A helix-borne glutamate, within reach of both CDR2 and CDR3 of the starting nanobody, was the landmark of this site on a bacterial IS200/IS605 family transposase. All structures here were computed, and each effect on binding was judged from how a model rated the interface, not from measurement.

Target: MAGKHISLLVHFVWSTSDREPWITHDMTDELYKYIGGVFRNKKASLLAAGCMSDHVHLYASLPSTISLAEAVNAVKANSSRWIHEEFRNRKGFAWQEGYGAFSVSKSSEENVIRYIEHQEEHHRRRDFKSEFVELLDRHEIEYDKRYIWK

Starting nanobody, numbered sequentially rather than by an antibody scheme: QVQLQESGGGLVQAGGSLRLSCAASGRDSSKYDMGWFRQAPGKEREFVATIREIRDITYYTDSVKGRFTISRDNAKNTVYLQMNSLKPDDTAVYYCAARDPLLAGAFRPSSVDYWGQGTQVTVSS

Backbone model:
């Protein structure tokens, strides 16, 4: 195999469908472990995770052999099925269709992990929509307001 | 199957330094997320520092950042906590901890697979 020397570090962010508050504290450790397993099956590594009741942040190292869309689809499909199977009172659970993905430099890694793991502190004064727009603006990503929340 | 033994605690004056050691046995500690927690009297056990299995990423609680340094020596299967500029508020029982490195959330007491027995650190004013 040709020598590849890559660092592909991604901060993923997405919400539950309609930002419904499906995610509770009692499920988060198992949810992160499950998602970590899904990433590992795709030759990726989940490095940090955090969430609120209506959205998740995932920091992952990706191989060069899969697309962002493949990774996200695998995580969403498998974790949604897992939630339905393990938590019978979550029949209505669904993720939004869209996602955010933001590249992370190695020098920023510790700050990203701190941010992701302290979600409750960050959301005392602002909601997911405000947070997501700030991430898009910080990365200078143009967006269409009609489609950003789908 | 992992046994963790802390050492290096004791009484020290404010501004002083201590180095805690956590000797692991039974399994290779380099295969785990390792960390230190502490518990002051009447308080819950709180996170202090971690050195994660993946790339030895380190992370500290805000109150110790810049004063404490976590490290590991894989040849000795030992994790260290260098504590400098100690304050009376650092007085606590310090616990070594190991968790499954596949668990990606914040390093909480509930996510710990193996605990040490603890070592007392007392910082006098």
């Amino acid at each position: 195999m040709a020598g590849k020397h890559i660092s592909l570090l991604v901060h993923f962010v997405w919400s539950t469908s309609d930002r419904e508050p499906w995610i509770t504290h009692d499920m988060t450790d198992e949810l992160y472990k499950y998602i970590g397993g899904v990433f590992r099956n795709k030759k990726a590594s989940l490095l940090a995770a955090g969430c609120m009741s209506d959205h998740v942040h995932l920091y992952a190292s990706l191989p060069s052999t899969i697309s962002l869309a493949e990774a996200v689809n695998a995580v969403k499909a498998n974790s949604s099925r897992w939630i339905h199977e393990e938590f019978r009172n979550r029949k209505g659970f669904a993720w939004q269709e869209g996602y955010g993905a933001f590249s992370v430099s190695k020098s920023s890694e510790e700050n990203v992990i701190r941010y992701i793991e302290h979600q409750e502190e960050h959301h005392r004064r602002r909601d997911f929509k405000s947070e997501f727009v700030e991430l898009l603006d910080r990365h200078e990503i143009e967006y269409d307001k009609r489609y950003i929340w789908k | 199957q992992v046994q963790l033994q802390e050492s290096g605690g004791g009484l020290v004056q404010a501004g002083g330094s201590l180095r805690l050691s956590c000797a692991a046995s039974g399994r290779d500690s380099s295969k785990y997320d390792m960390g230190w927690f502490r518990q002051a009297p009447g308080k819950e056990r709180e996170f202090v520092a971690t050195i994660r299995e993946i790339r030895d990423i380190t992370y500290y609680t805000d109150s110790v950042k810049g004063r404490f340094t976590i490290s590991r020596d894989n040849a000795k299967n030992t994790v260290y906590l260098q504590m400098n500029s100690l304050k009376p508020d650092d007085t606590a029982v310090y616990y070594c901890a190991a968790r499954d490195p596949l668990l990606a959330g914040a390093f909480r007491p509930s996510s710990v697979d193996y605990w040490g027995q603890g070592t007392q650190v007392t910082v006098s004013s």

That glutamate, target E117, formed a salt bridge with binder R52 in CDR2. In CDR3, binder A104 lay against target strand residues L46 and A48, with a backbone hydrogen bond to A49. Each round changed the baseline, the best nanobody so far.

## Round 1

With G105K and A106S in CDR3, predicted engagement was greatly impaired. G105 had grazed target Y32, A49 and E117, while A106 rested on E117. The variant could not be placed reliably; perhaps lysine needed more room than glycine's position offered.

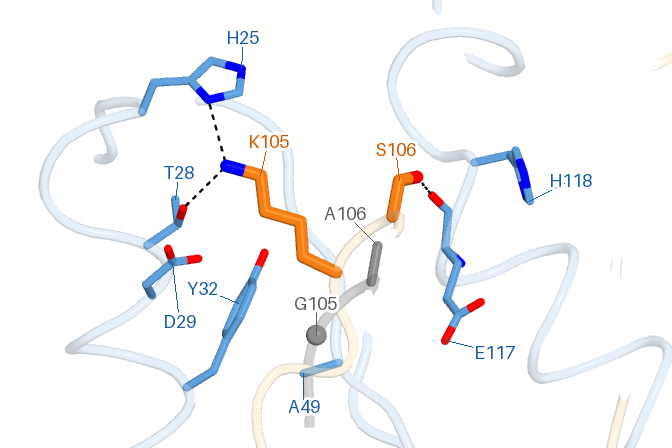
G105K and A106S near target Y32, A49 and E117, with old side chains gray, new ones orange and target residues blue. In every panel, a dashed line is a polar contact in that particular model; the description keeps to bonds found in a majority of the models.

## Round 2

As for T58V in CDR2 with G105N, the model predicted looser binding and left the pose uncertain. T58 had only brushed target E110. Suspicion fell again on losing glycine's compactness and backbone freedom, though the substitutions were not separated.

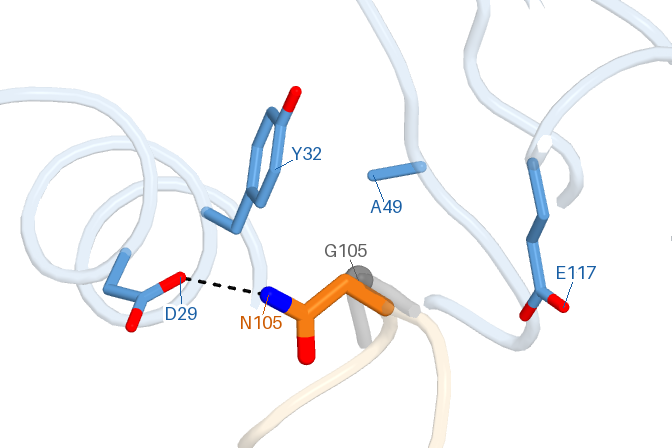
G105N near target Y32, A49 and E117.

## Round 3

Predicted binding after A104L and G105L was far worse than the baseline's. No dependable pose emerged. Two leucines may have crowded the spot where A104's backbone approached target A49 closely enough to hydrogen-bond.

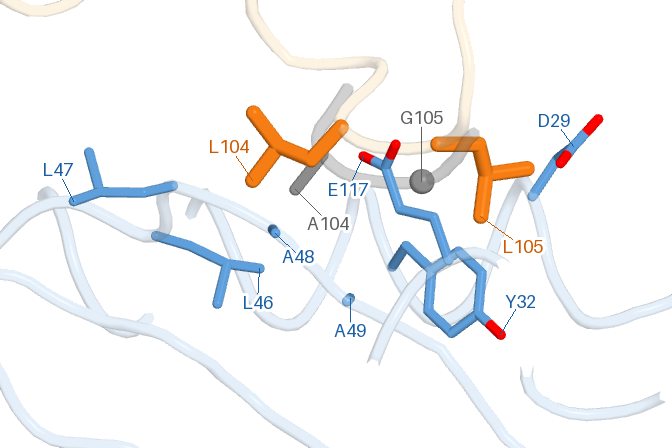
A104L and G105L beside target Y32 and L46 to A49.

## Round 4

The nanobody with R52N, L102W and A104F was a much weaker predicted hit, with no trustworthy placement. R52 had bonded to target E117 and the L47 backbone, and asparagine lacks its charge and reach. The aromatic rings also added bulk where L102 had met target R40 and A104 the strand.

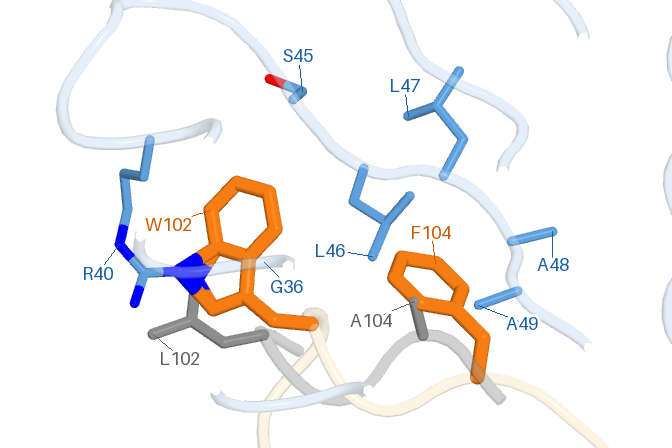
A104F and L102W near target R40 and L46 to A49.

## Round 5

When R52L and L102H were made, predicted recognition deteriorated sharply and the docking was unresolved. Leucine could supply neither of R52's polar bonds, a plausible cause, although histidine also replaced the residue lying on target R40.

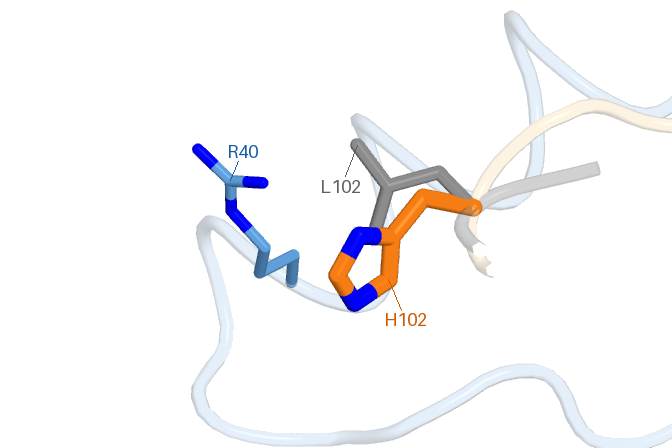
L102H near target R40, with the variant laid onto the earlier pose.

## Round 6

For L103V and S110G in CDR3, the prediction was a gain of affinity. Valine still rested on target D29, and glycine skimmed it as serine had. Binder L102 gained a backbone hydrogen bond with target K33, suggesting that the trimmed loop settled better. Both substitutions entered the baseline.

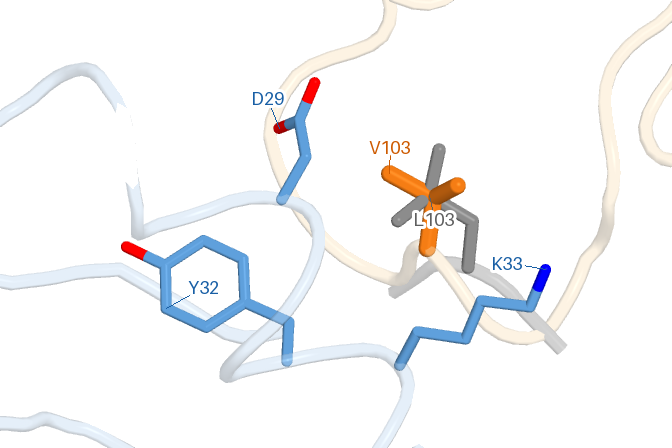
L103V beside target D29, Y32 and K33.

## Round 7

Once the binder took on A106V and R108S, its expected engagement fell steeply, and no pose was convincing. Serine could not replace R108's salt bridge to target D29, and valine added branching against target E117. Either might have mattered.

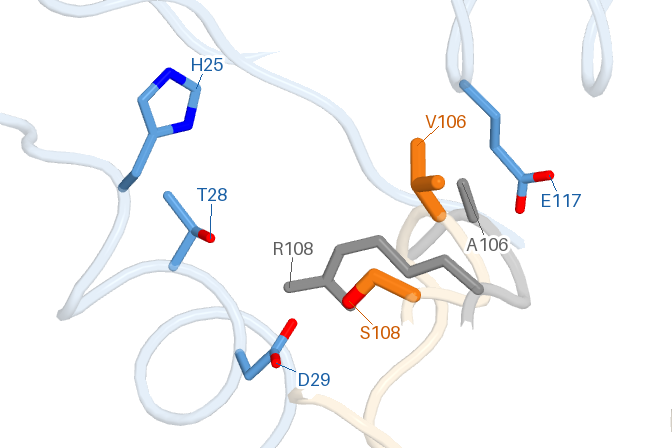
A106V and R108S near target T28, D29 and E117.

## Round 8

Turning to E53D and R55E in CDR2, binding was predicted to be much looser, with the placement in doubt. E53 had hardly reached target R40, but R55 had paired with target E109 despite the nearby positive K106. Reversing its charge probably exchanged that attraction for repulsion.

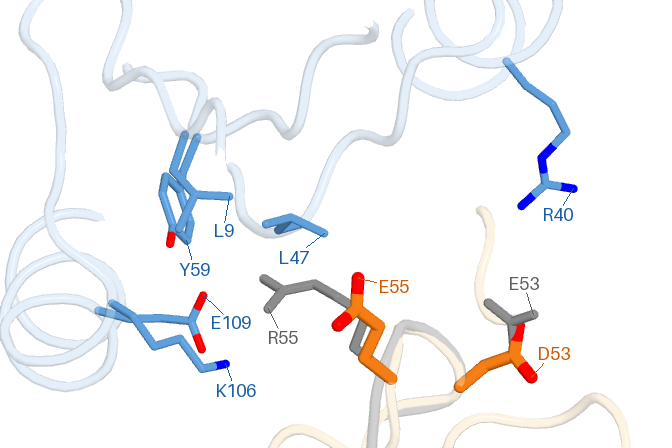
R55E and E53D with target R40, K106 and E109, the variant laid onto the earlier pose.

## Round 9

Modelled binding after D100G and V103I was worse than the baseline's. D100's salt bridge to target K33 and V103's contact with D29 both vanished. Binder R52 and I57 also lost their hold on target L47, and I54 on S45. New contacts, including binder I57 with target E110 and T58 with R114, apparently did not compensate.

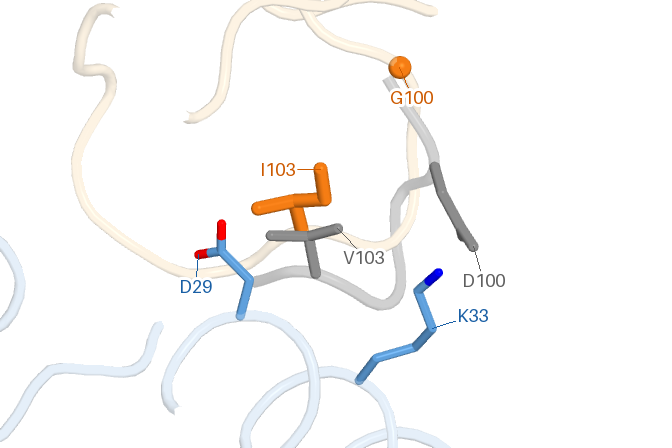
V103I and D100G near target D29 and K33.

## Round 10

Carrying D100Q and S111H, the nanobody was a far weaker computed hit and could not be docked with confidence. Neutral glutamine gave up the charge pairing with target K33, while histidine enlarged a residue at the fringe of target D29. Both rounds that removed D100 had now lost ground, each with a second substitution.

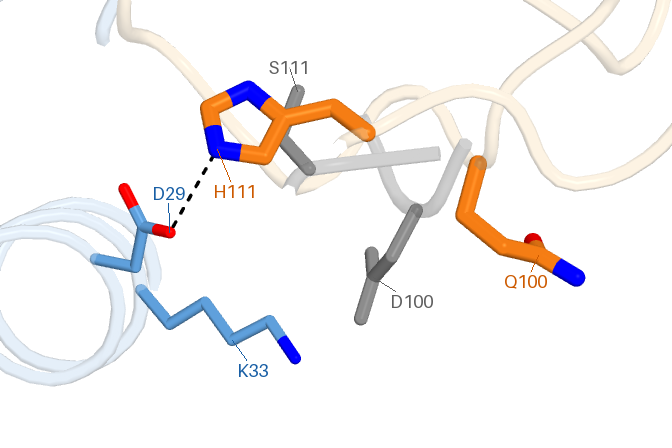
S111H and D100Q near target D29 and K33.

## Round 11

When A104T, G105M and A106N were introduced, predicted recognition declined severely, leaving no reliable pose. All three enlarged the segment running past target L46, A49 and E117, consistent with limited room there.

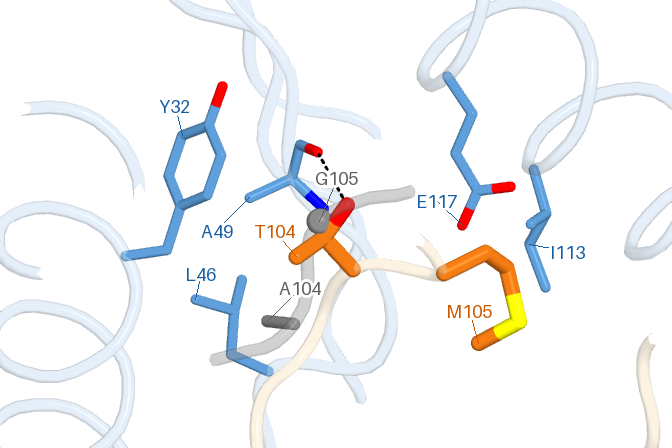
A104T and G105M near target Y32, L46, A49 and E117.

## Round 12

For E53Q, Y59F and A106P, the predicted outcome was a large gain of affinity. The pose shifted: binder I54 left target S45 and L47 for E109 and I113, R55 leaned on E109, and R52 lost its bond to L47. F59 kept tyrosine's contacts with target R114 and H118 and added E117. Q53 had no persistent partner, and P106 only lightly met target Y32, A49 and E117.

Proline may have stiffened CDR3 while CDR2 found a better seat on the helix, but no substitution could be credited alone. All three were carried forward.

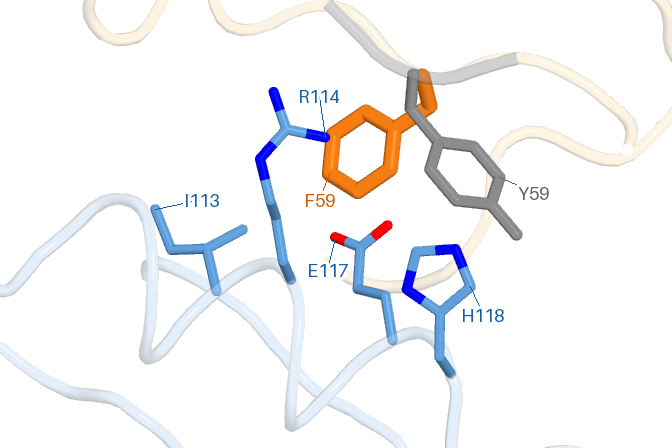
Y59F beside target I113, R114, E117 and H118, with the old binder laid onto the new pose.

## Round 13

With P101G and L102S, predicted engagement was enhanced. Position 101 made no lasting contact either way, and serine kept only the faint touch on target L46, dropping that on R40. Binder I57 gained packing against target I113. The local contacts did not explain the gain, though the loop may have relaxed. This became the baseline.

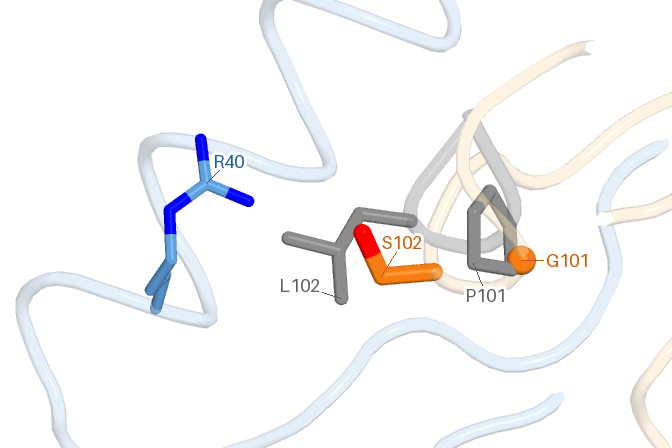
L102S and P101G near target R40.

## Round 14

As for T58S, F59L and R108F, the model predicted far looser binding, in a shifted pose. Position 58 lost its backbone hydrogen bond to target R114, and L59 lay on target E110 and I113 instead of R114 and H118. Phenylalanine abandoned R108's bonds to target T28 and D29, and binder I54 came off E109 and I113. Both loops thus lost anchors.

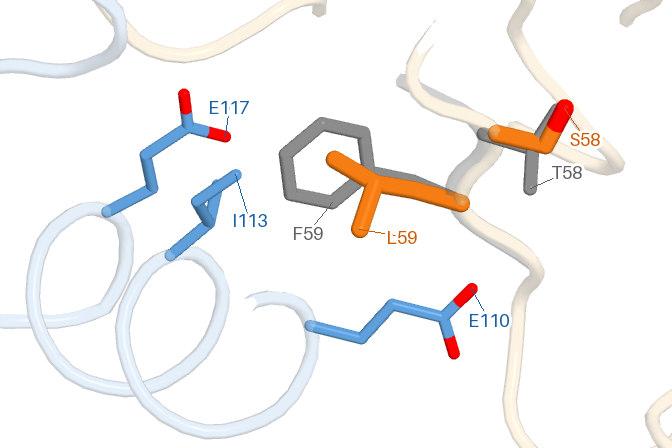
F59L and T58S near target E110, I113 and E117, with the old binder laid onto the new pose.

## Round 15

Computed binding after F59Y, P106R and G110S was far worse than the baseline's, despite new polar bonds. Y59 hydrogen-bonded to target E117, S110 to D29, and R106 formed a salt bridge with E121. However, P106's packing on target Y32 and E117 disappeared, as did that of binder I54 and R55 on E109. Close fit seemed to count for more than the added bonds.

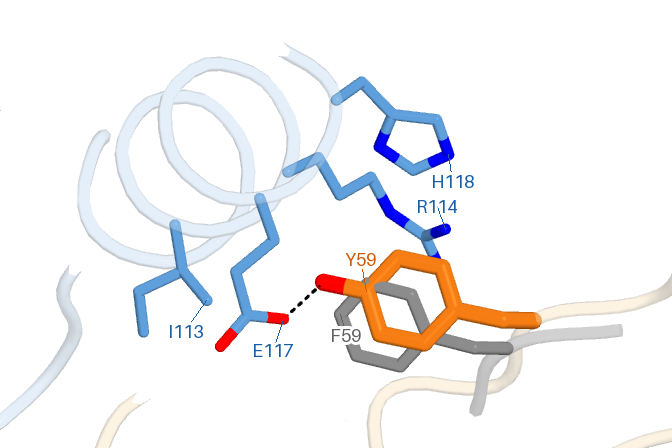
F59Y beside target I113, R114, E117 and H118.

## Round 16

The nanobody with A104G and G105S was a much weaker predicted hit. G104 made a backbone hydrogen bond to target A49 but lacked alanine's packing on L46 and A48. S105 pressed on target Y32, and binder P106 lost contact with E117. Removing one methyl and adding a neighboring side chain may have unseated the loop.

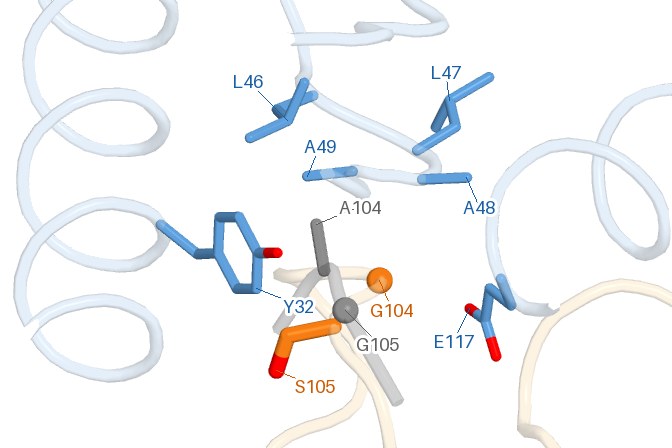
A104G and G105S near target Y32, L46 to A49 and E117.

## What the predictions favored

The best design came from round 13 and combined E53Q, Y59F, P101G, L102S, L103V, A106P and S110G. It had a confidently modelled interface and far better predicted binding than the start.

Final nanobody: QVQLQESGGGLVQAGGSLRLSCAASGRDSSKYDMGWFRQAPGKEREFVATIRQIRDITFYTDSVKGRFTISRDNAKNTVYLQMNSLKPDDTAVYYCAARDGSVAGPFRPGSVDYWGQGTQVTVSS

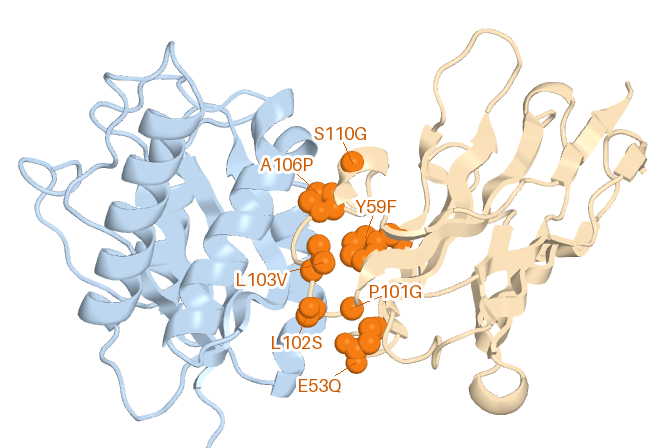
The final complex, with the target pale blue, the binder pale orange and side chains that differ from the start as orange spheres.

The predictions favored binder arginines at 52, 55 and 108, facing target E117, E109 and D29. Along the target helix, they favored aliphatic I54 and I57 against I113, a backbone hydrogen bond from T58 to R114, and an aromatic ring at 59, best as phenylalanine, over R114 and H118. In CDR3 they favored a compact alanine-glycine-proline turn at 104 to 106, fitted against target L46, A48, Y32 and E117, with small residues at 101 to 103.

Since substitutions always came in groups, these preferences remained inferences. The changes to avoid were removing those arginines or D100, resizing A104, giving position 105 a side chain, and trading close packing for extra polar bonds.